Designing a nanobody against a DUF4158 domain from Streptomyces

The site on this Streptomyces DUF4158 domain-containing protein poses a mixed chemical problem. Its largely helical surface sets hydrophobic side chains among several carboxylates and an arginine. A binder has to cover the greasy parts while leaving each nearby charge with either a partner or access to water.

The target sequence is MARTPLDLDELVEHWTLLKDEQALVSGKRGATRLGLAVLLKFYTQYGRFPRNRAELPGEAVEFVARSVQVPASELWVRWSAGRRRCTGRGR

The starting nanobody is EVQLQASGGGLVQAGGSLRLSCAASGRTDSIFLAAWFRQAPGKEREFVTAIDWSLGVTSYTDSVKGRFTISRDNAKNTVYLEMNSLKPEDTAVYYCATRFEVGRIPTRSPGAYDYWGQGTQVTVSS

Modelled complex:
Amino acid sequence: MARTPLDLDELVEHWTLLKDEQALVSGKRGATRLGLAVLLKFYTQYGRFPRNRAELPGEAVEFVARSVQVPASELWVRWSAGRRRCTGRGR
Amino acid sequence: EVQLQASGGGLVQAGGSLRLSCAASGRTDSIFLAAWFRQAPGKEREFVTAIDWSLGVTSYTDSVKGRFTISRDNAKNTVYLEMNSLKPEDTAVYYCATRFEVGRIPTRSPGAYDYWGQGTQVTVSS
Repeated sequence: MARTPLDLDELVEHWTLLKDEQALVSGKRGATRLGLAVLLKFYTQYGRFPRNRAELPGEAVEFVARSVQVPASELWVRWSAGRRRCTGRGR
Repeated sequence: EVQLQASGGGLVQAGGSLRLSCAASGRTDSIFLAAWFRQAPGKEREFVTAIDWSLGVTSYTDSVKGRFTISRDNAKNTVYLEMNSLKPEDTAVYYCATRFEVGRIPTRSPGAYDYWGQGTQVTVSS
């Protein structure tokens, strides 16, 4: 099987921003806010940052996007246009 | 401030199908999750399935996977449970429930849900 979609239990358990995490991202806007939130939740699960966009499940990004009120498309546009300094390295 | 009305239950033969509906009224504009739970006589209320209202991502208890399908119609503020290949073990009162706030309380926990319907009886005869 190619991949198993995340189910709702995993989204709620692992991709919900906690109060202190919401505070950490509240000073950012737009794609930066969404990117920071997604990296934070990835890091809390795996103990490292993602190496590339393919490691981020689309369902998880959409779930976080709702929490920070930033369309997921803004993140994907930034990554497809950006030249490097992928978000998985800096933080 | 939200009322939920579950309907569509009834008596059906084993192997049959039913479709349950749960209509939400009142302040319905911010539903996060909708779910179905069921309770058989003498047993605790148990999780059946849930759906993320906006994303459509679902979760099912193992005993209903492949037989039950949750869906929603956002325009009608209604959640559905399509039940196929029904078994006598599916006999229960089925309750719909909604959750408004995003949070970490597990999806399968009854305590995660803010509003509950009165339930609709499903009886599957052998």

The binding outcomes here are judged from predicted structures, so both structures and outcomes are computed rather than measured. Residues are numbered sequentially along each chain, not by an antibody scheme.

In the starting model, the binder's CDR1 rests F32 against target F63 and R66, and L33 against target L8. In CDR2, D52 forms a salt bridge with target R66 and S54 hydrogen-bonds to it, while L55 lies against target E62 and F63, and V57 against target D7, L8, L11 and E59. Binder T58 makes a backbone hydrogen bond with target L8, and S59 hydrogen-bonds to target D9. From CDR3, R104 reaches the target's loop residues T16 and L18, T107 touches target L8, and R108 pairs with target D9. Every edit is to the binder and is made on the best design so far, initially this one.

R108D is predicted to make the nanobody bind about as well as before. The CDR3 arginine forms a salt bridge with target D9, whereas the aspartate has no lasting contact. The bridge seems to be worth little, perhaps because water competes well for both charges. The edit is not kept.

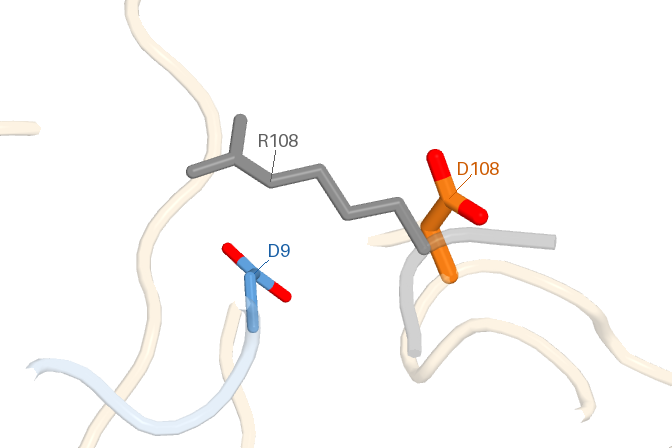
R108D is shown beside target D9, with the old side chain gray, the new one orange and the target's residues blue, as in all the close-ups. The close-ups each come from a single predicted structure, whose polar contacts are dashed; the description keeps to bonds found in a majority of the models.

By the model's reckoning, the T58Y+S59G+R104S variant is a weaker binder than the best design so far. Y58 keeps the backbone hydrogen bond to target L8, but G59 has no hydroxyl to offer target D9, and the short S104 only grazes the T16 and L18 that arginine lay against. Either loss could explain the result.

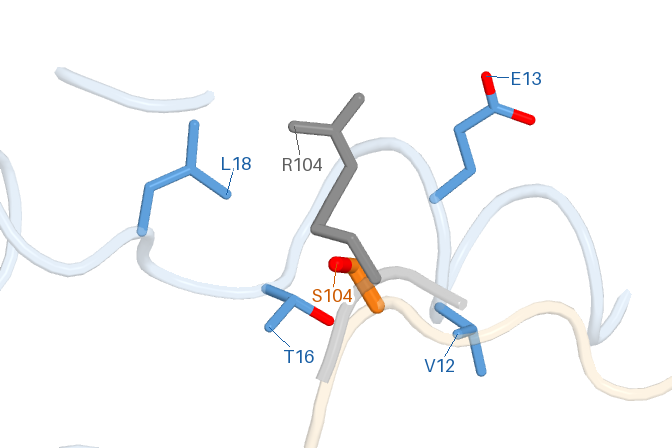
R104S is shown with target V12, E13, T16 and L18.

L55F+T58I+S59A is predicted to leave the nanobody a far poorer binder. These CDR2 edits enlarge the leucine beside target E62 and F63, swap the threonine whose backbone bonds to L8, and remove the hydroxyl that meets D9. The model cannot place this variant reliably, so there are no new contacts to identify the cause.

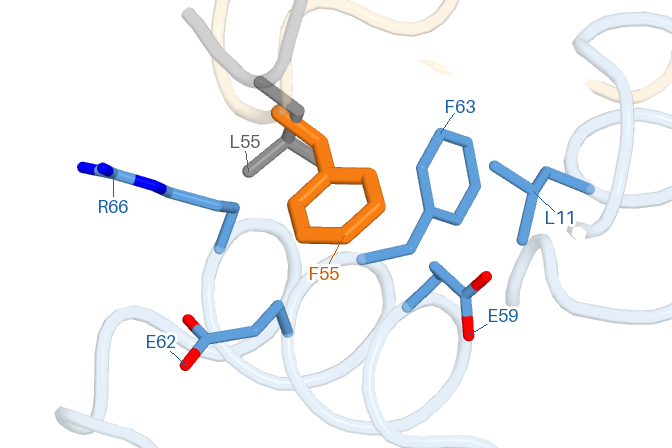
L55F is shown with target L11, E59, E62, F63 and R66.

T107S is a probable impairment of binding. The serine still touches target L8 and gains hydrogen bonds to target D9, but elsewhere binder D52 loses its salt bridge to R66 and F32 loses contact with the same arginine. Threonine's methyl group may help seat CDR3 against L8, and the new hydrogen bonds do not appear to make up for the losses.

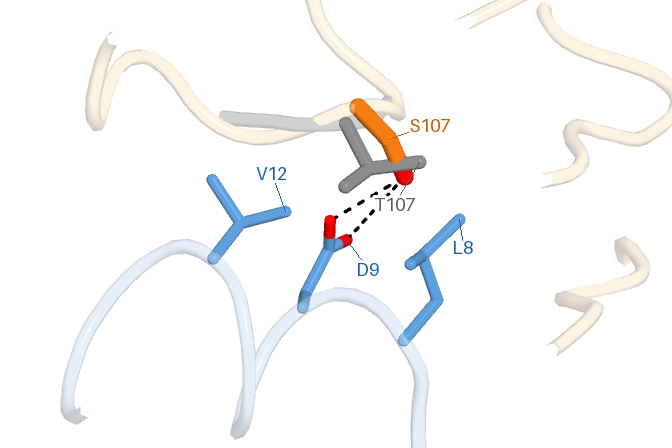
T107S is shown with target L8, D9 and V12.

Our calculations indicate that L33Y disfavors complex formation. Leucine in this CDR1 position touches target L8, while tyrosine touches both L8 and V12, and binder D52 also comes against L8. The added contacts do not explain the decline, though a bulky ring with a hydroxyl may fit this hydrophobic spot poorly.

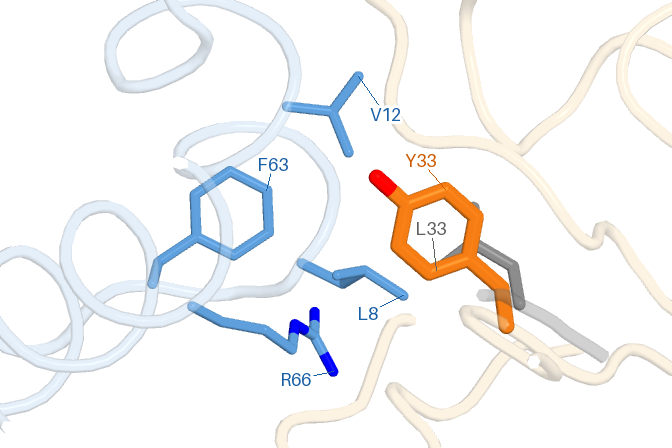
L33Y is shown with target L8, V12, F63 and R66.

The D52E variant's affinity probably sinks far below that of the best design so far. The charge is the same, but the longer glutamate lies against target L8 and F63 instead of bridging to R66. Binder S54 and F32 lose their hold on R66 too. One extra methylene apparently moves the carboxylate away from its partner and into greasy surroundings.

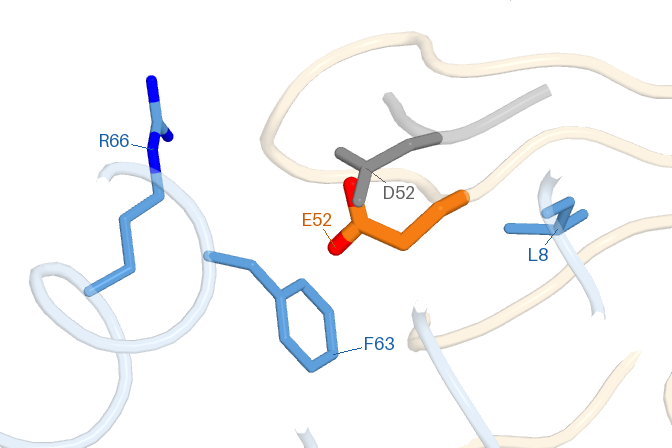
D52E is shown with target L8, F63 and R66.

F32Y+T58D makes the nanobody bind worse in the prediction. Y32 keeps phenylalanine's contacts with target F63 and R66, and D58 keeps the backbone bond to L8, so the contacts offer no clear explanation. A hydroxyl near F63 or an added negative charge near the target's acids could be responsible.

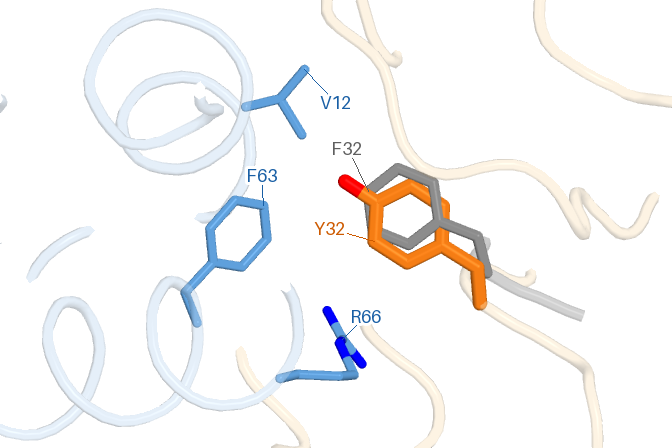
F32Y is shown with target V12, F63 and R66.

The model rates F32L+G103N+R108N a much weaker binder than the best design so far. L32 gives up the ring's contacts with target F63 and R66, N103 stays peripheral like the glycine, and N108 lets go of target D9. The salt bridge from binder D52 and the backbone bond from T58 also disappear. Since R108D was tolerated, the lost aromatic ring is a reasonable suspect, though it is not tested alone.

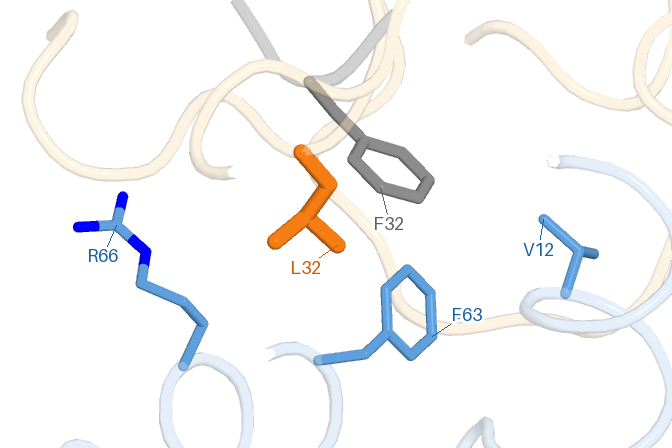
F32L is shown with target V12, F63 and R66.

I51L+V57M+V102N is expected to give a far poorer binder. Beforehand, I51 only brushes target L8 and V102 only brushes F63 and S67, while V57 sits among D7, L8, L11 and E59. No dependable complex emerges for the variant, so a poor fit at 57 cannot be distinguished from disturbed support for the loops.

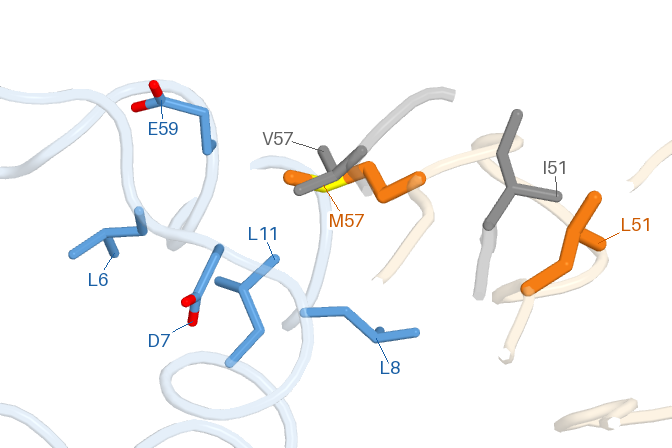
V57M and I51L are shown with target L6, D7, L8, L11 and E59.

G103F is probably a wash for binding. Like the glycine it replaces in CDR3, the phenylalanine only skims target V12 and T16. A large hydrophobic group presumably earns little unless it is buried against something, and the edit is not kept.

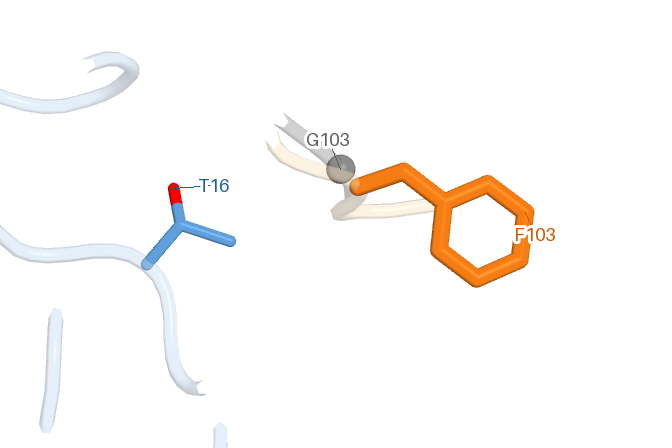
G103F is shown with target T16.

The calculations indicate that L33P+G103M strongly disfavors complex formation. The model finds no trustworthy arrangement, so the new contacts are unknown. Position 103 has already accepted a large side chain, which casts suspicion on the proline: it replaces a leucine that touches target L8 and may also distort the CDR1 backbone.

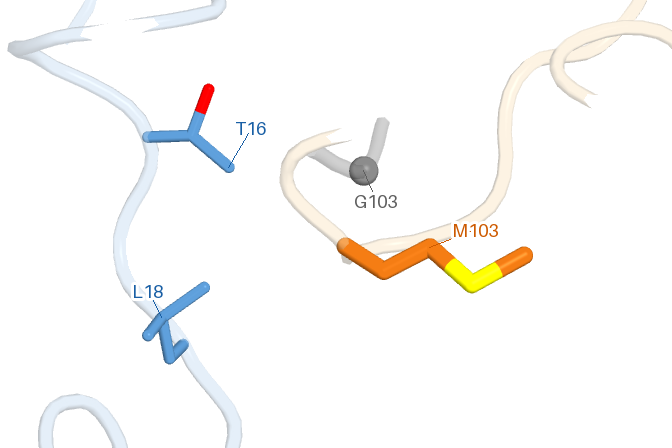
G103M is shown with target T16 and L18.

The V57F variant's affinity probably rises above that of the best design so far. Phenylalanine keeps valine's contacts with target L8, L11 and E59, although the contact with D7 goes, as does binder L55's with E62. The broad, flat ring plausibly covers the two target leucines more fully. V57F is carried forward.

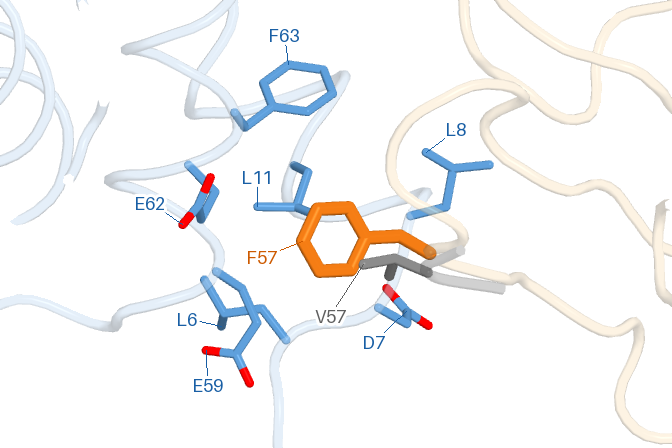
V57F is shown with target L6, D7, L8, L11, E59, E62 and F63.

T107V+G111P is predicted to make the nanobody bind better. Valine has threonine's shape with a methyl in place of the hydroxyl, and it touches target V12 as well as L8. A more hydrophobic residue suiting this patch would agree with the setback from serine. Position 111 makes no lasting contact before or after, but proline could stiffen CDR3, so the credit cannot be divided. Both edits are carried forward.

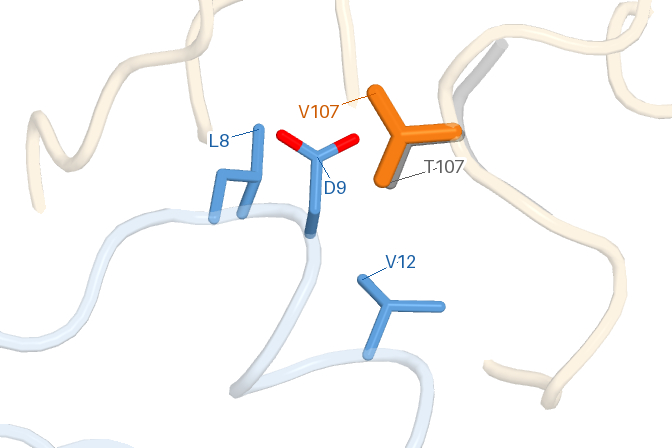
T107V is shown with target L8, D9 and V12.

By the model's reckoning, D52V is a far weaker binder than the best design so far. Valine touches target L8 but cannot form the salt bridge with R66. The binder shifts, with F32 leaving target F63 and R66 for V12, and L33 leaving L8. Taken with D52E, this suggests that the position needs both the charge and the short reach of aspartate.

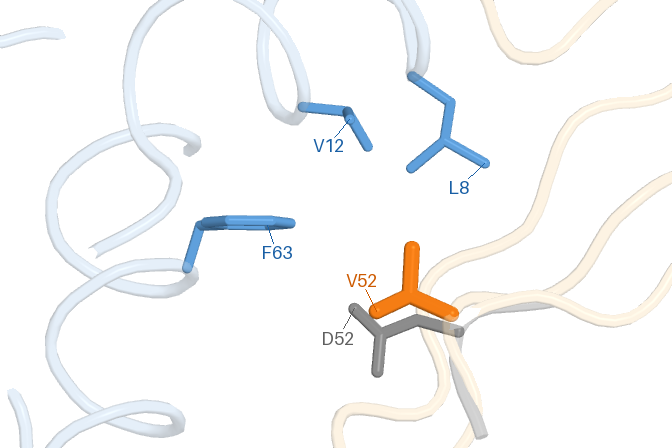
D52V is shown with target L8, V12 and F63, with the old binder laid onto the new pose.

L33N+I51L+F57I is predicted to leave a much poorer binder. The polar N33 keeps only a faint contact with target L8, and L51 is as marginal as I51 was. I57 meets the ring's partners and D7 besides, but binder F32 loses target F63 and V107 loses V12. Reduced hydrophobic cover around L8, from either 33 or 57, is a plausible cause.

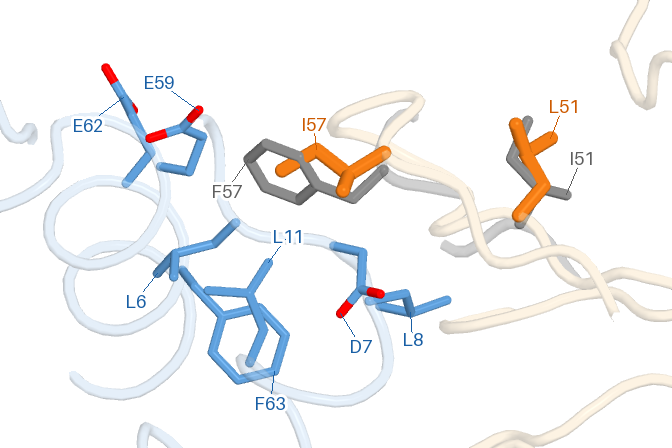
F57I and I51L are shown with target L6, D7, L8, L11, E59, E62 and F63.

L55M+F57G is probably a severe impairment of binding. M55 retains leucine's contacts with target F63 and R66 and adds E62. Glycine, however, abandons target L11 and E59 and scarcely reaches L8. The space left by the ring is the likelier cause, although the methionine may contribute.

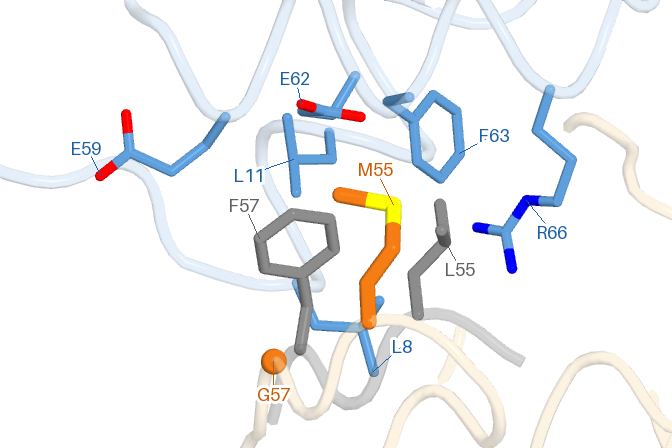
L55M and F57G are shown with target L8, L11, E59, E62, F63 and R66.

Our calculations indicate that F57L strongly disfavors complex formation. Leucine holds on to target L11 but loses L8 and E59, and the neighboring binder T58 loses its backbone bond to L8. This single edit shows that hydrophobicity is not enough in the model. Since the smaller valine supported that bond, shape seems to matter as well as size.

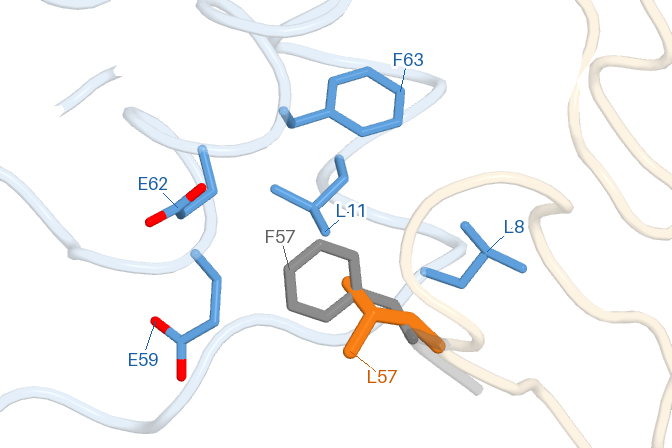
F57L is shown with target L8, L11, E59, E62 and F63.

The S54T+F57L variant's affinity probably falls far below that of the best design so far. L57 touches target L11 and E59 but again misses L8, and the T58 backbone bond is again absent. T54 also loses serine's hydrogen bond to target R66. F57L is costly enough alone that the threonine's effect remains unclear.

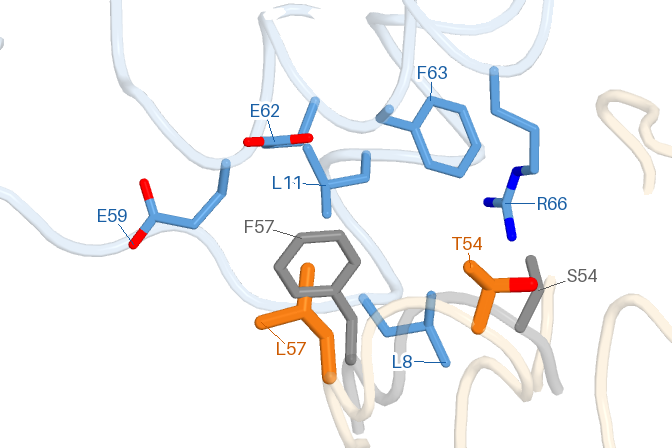
F57L and S54T are shown with target L8, L11, E59, E62, F63 and R66.

P110K+A112S+D114T is predicted to make the nanobody bind better. None of these CDR3 positions holds a steady contact before or after, but binder R104 now reaches target E13 and V107 reaches D9. The loop may settle differently, and adding a lysine while removing an aspartate may suit the acidic surface, though R108D showed that charge does not matter everywhere. All three edits are carried forward, with no way to single one out.

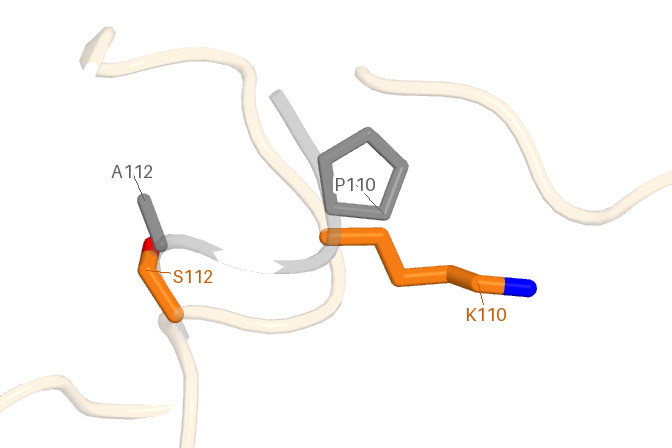
P110K and A112S are shown, with no target residue close enough to be drawn.

The best design overall combines V57F, T107V, P110K, G111P, A112S and D114T. It is predicted to bind far better than the starting nanobody, with a confidently modelled interface.

Its sequence is EVQLQASGGGLVQAGGSLRLSCAASGRTDSIFLAAWFRQAPGKEREFVTAIDWSLGFTSYTDSVKGRFTISRDNAKNTVYLEMNSLKPEDTAVYYCATRFEVGRIPVRSKPSYTYWGQGTQVTVSS

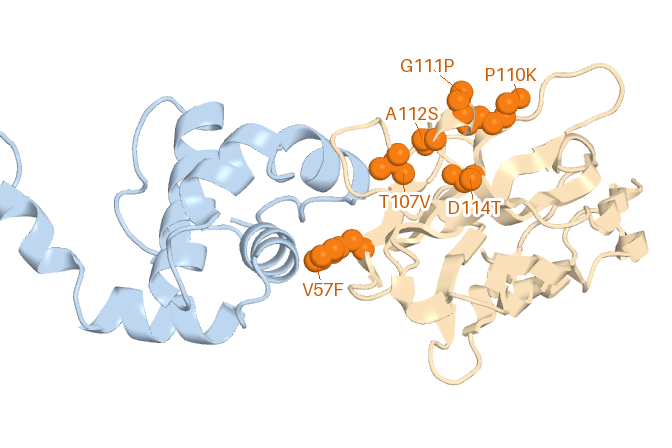
The whole final complex is shown with the target pale blue, the binder pale orange and the side chains that differ from the start as orange spheres.

For this target, the predictions favor close hydrophobic cover of L8, L11, V12 and F63. Phenylalanine at binder position 57 is the best-supported gain, lying against L8, L11, E59 and, in the final model, F63. The favored design also has leucine at 33, valine at 107, and F32 and L55 against target F63 and R66, although the evidence for these last three comes from combined edits. Its clearest polar requirement is aspartate at binder 52, paired with target R66 and flanked by S54. The backbone bond from binder T58 to target L8 looks worth preserving, as, less certainly, do S59 and R104.

Binder positions 103 and 108 appear tolerant, and CDR3 residues away from the interface may help indirectly. The predictions argue against lengthening or neutralizing D52, putting leucine at 57 or stripping away its side chain, enlarging L33 to tyrosine, and shrinking 107 to serine. Extra contacts do not appear to pay when they come at the expense of the grip on target L8 and R66.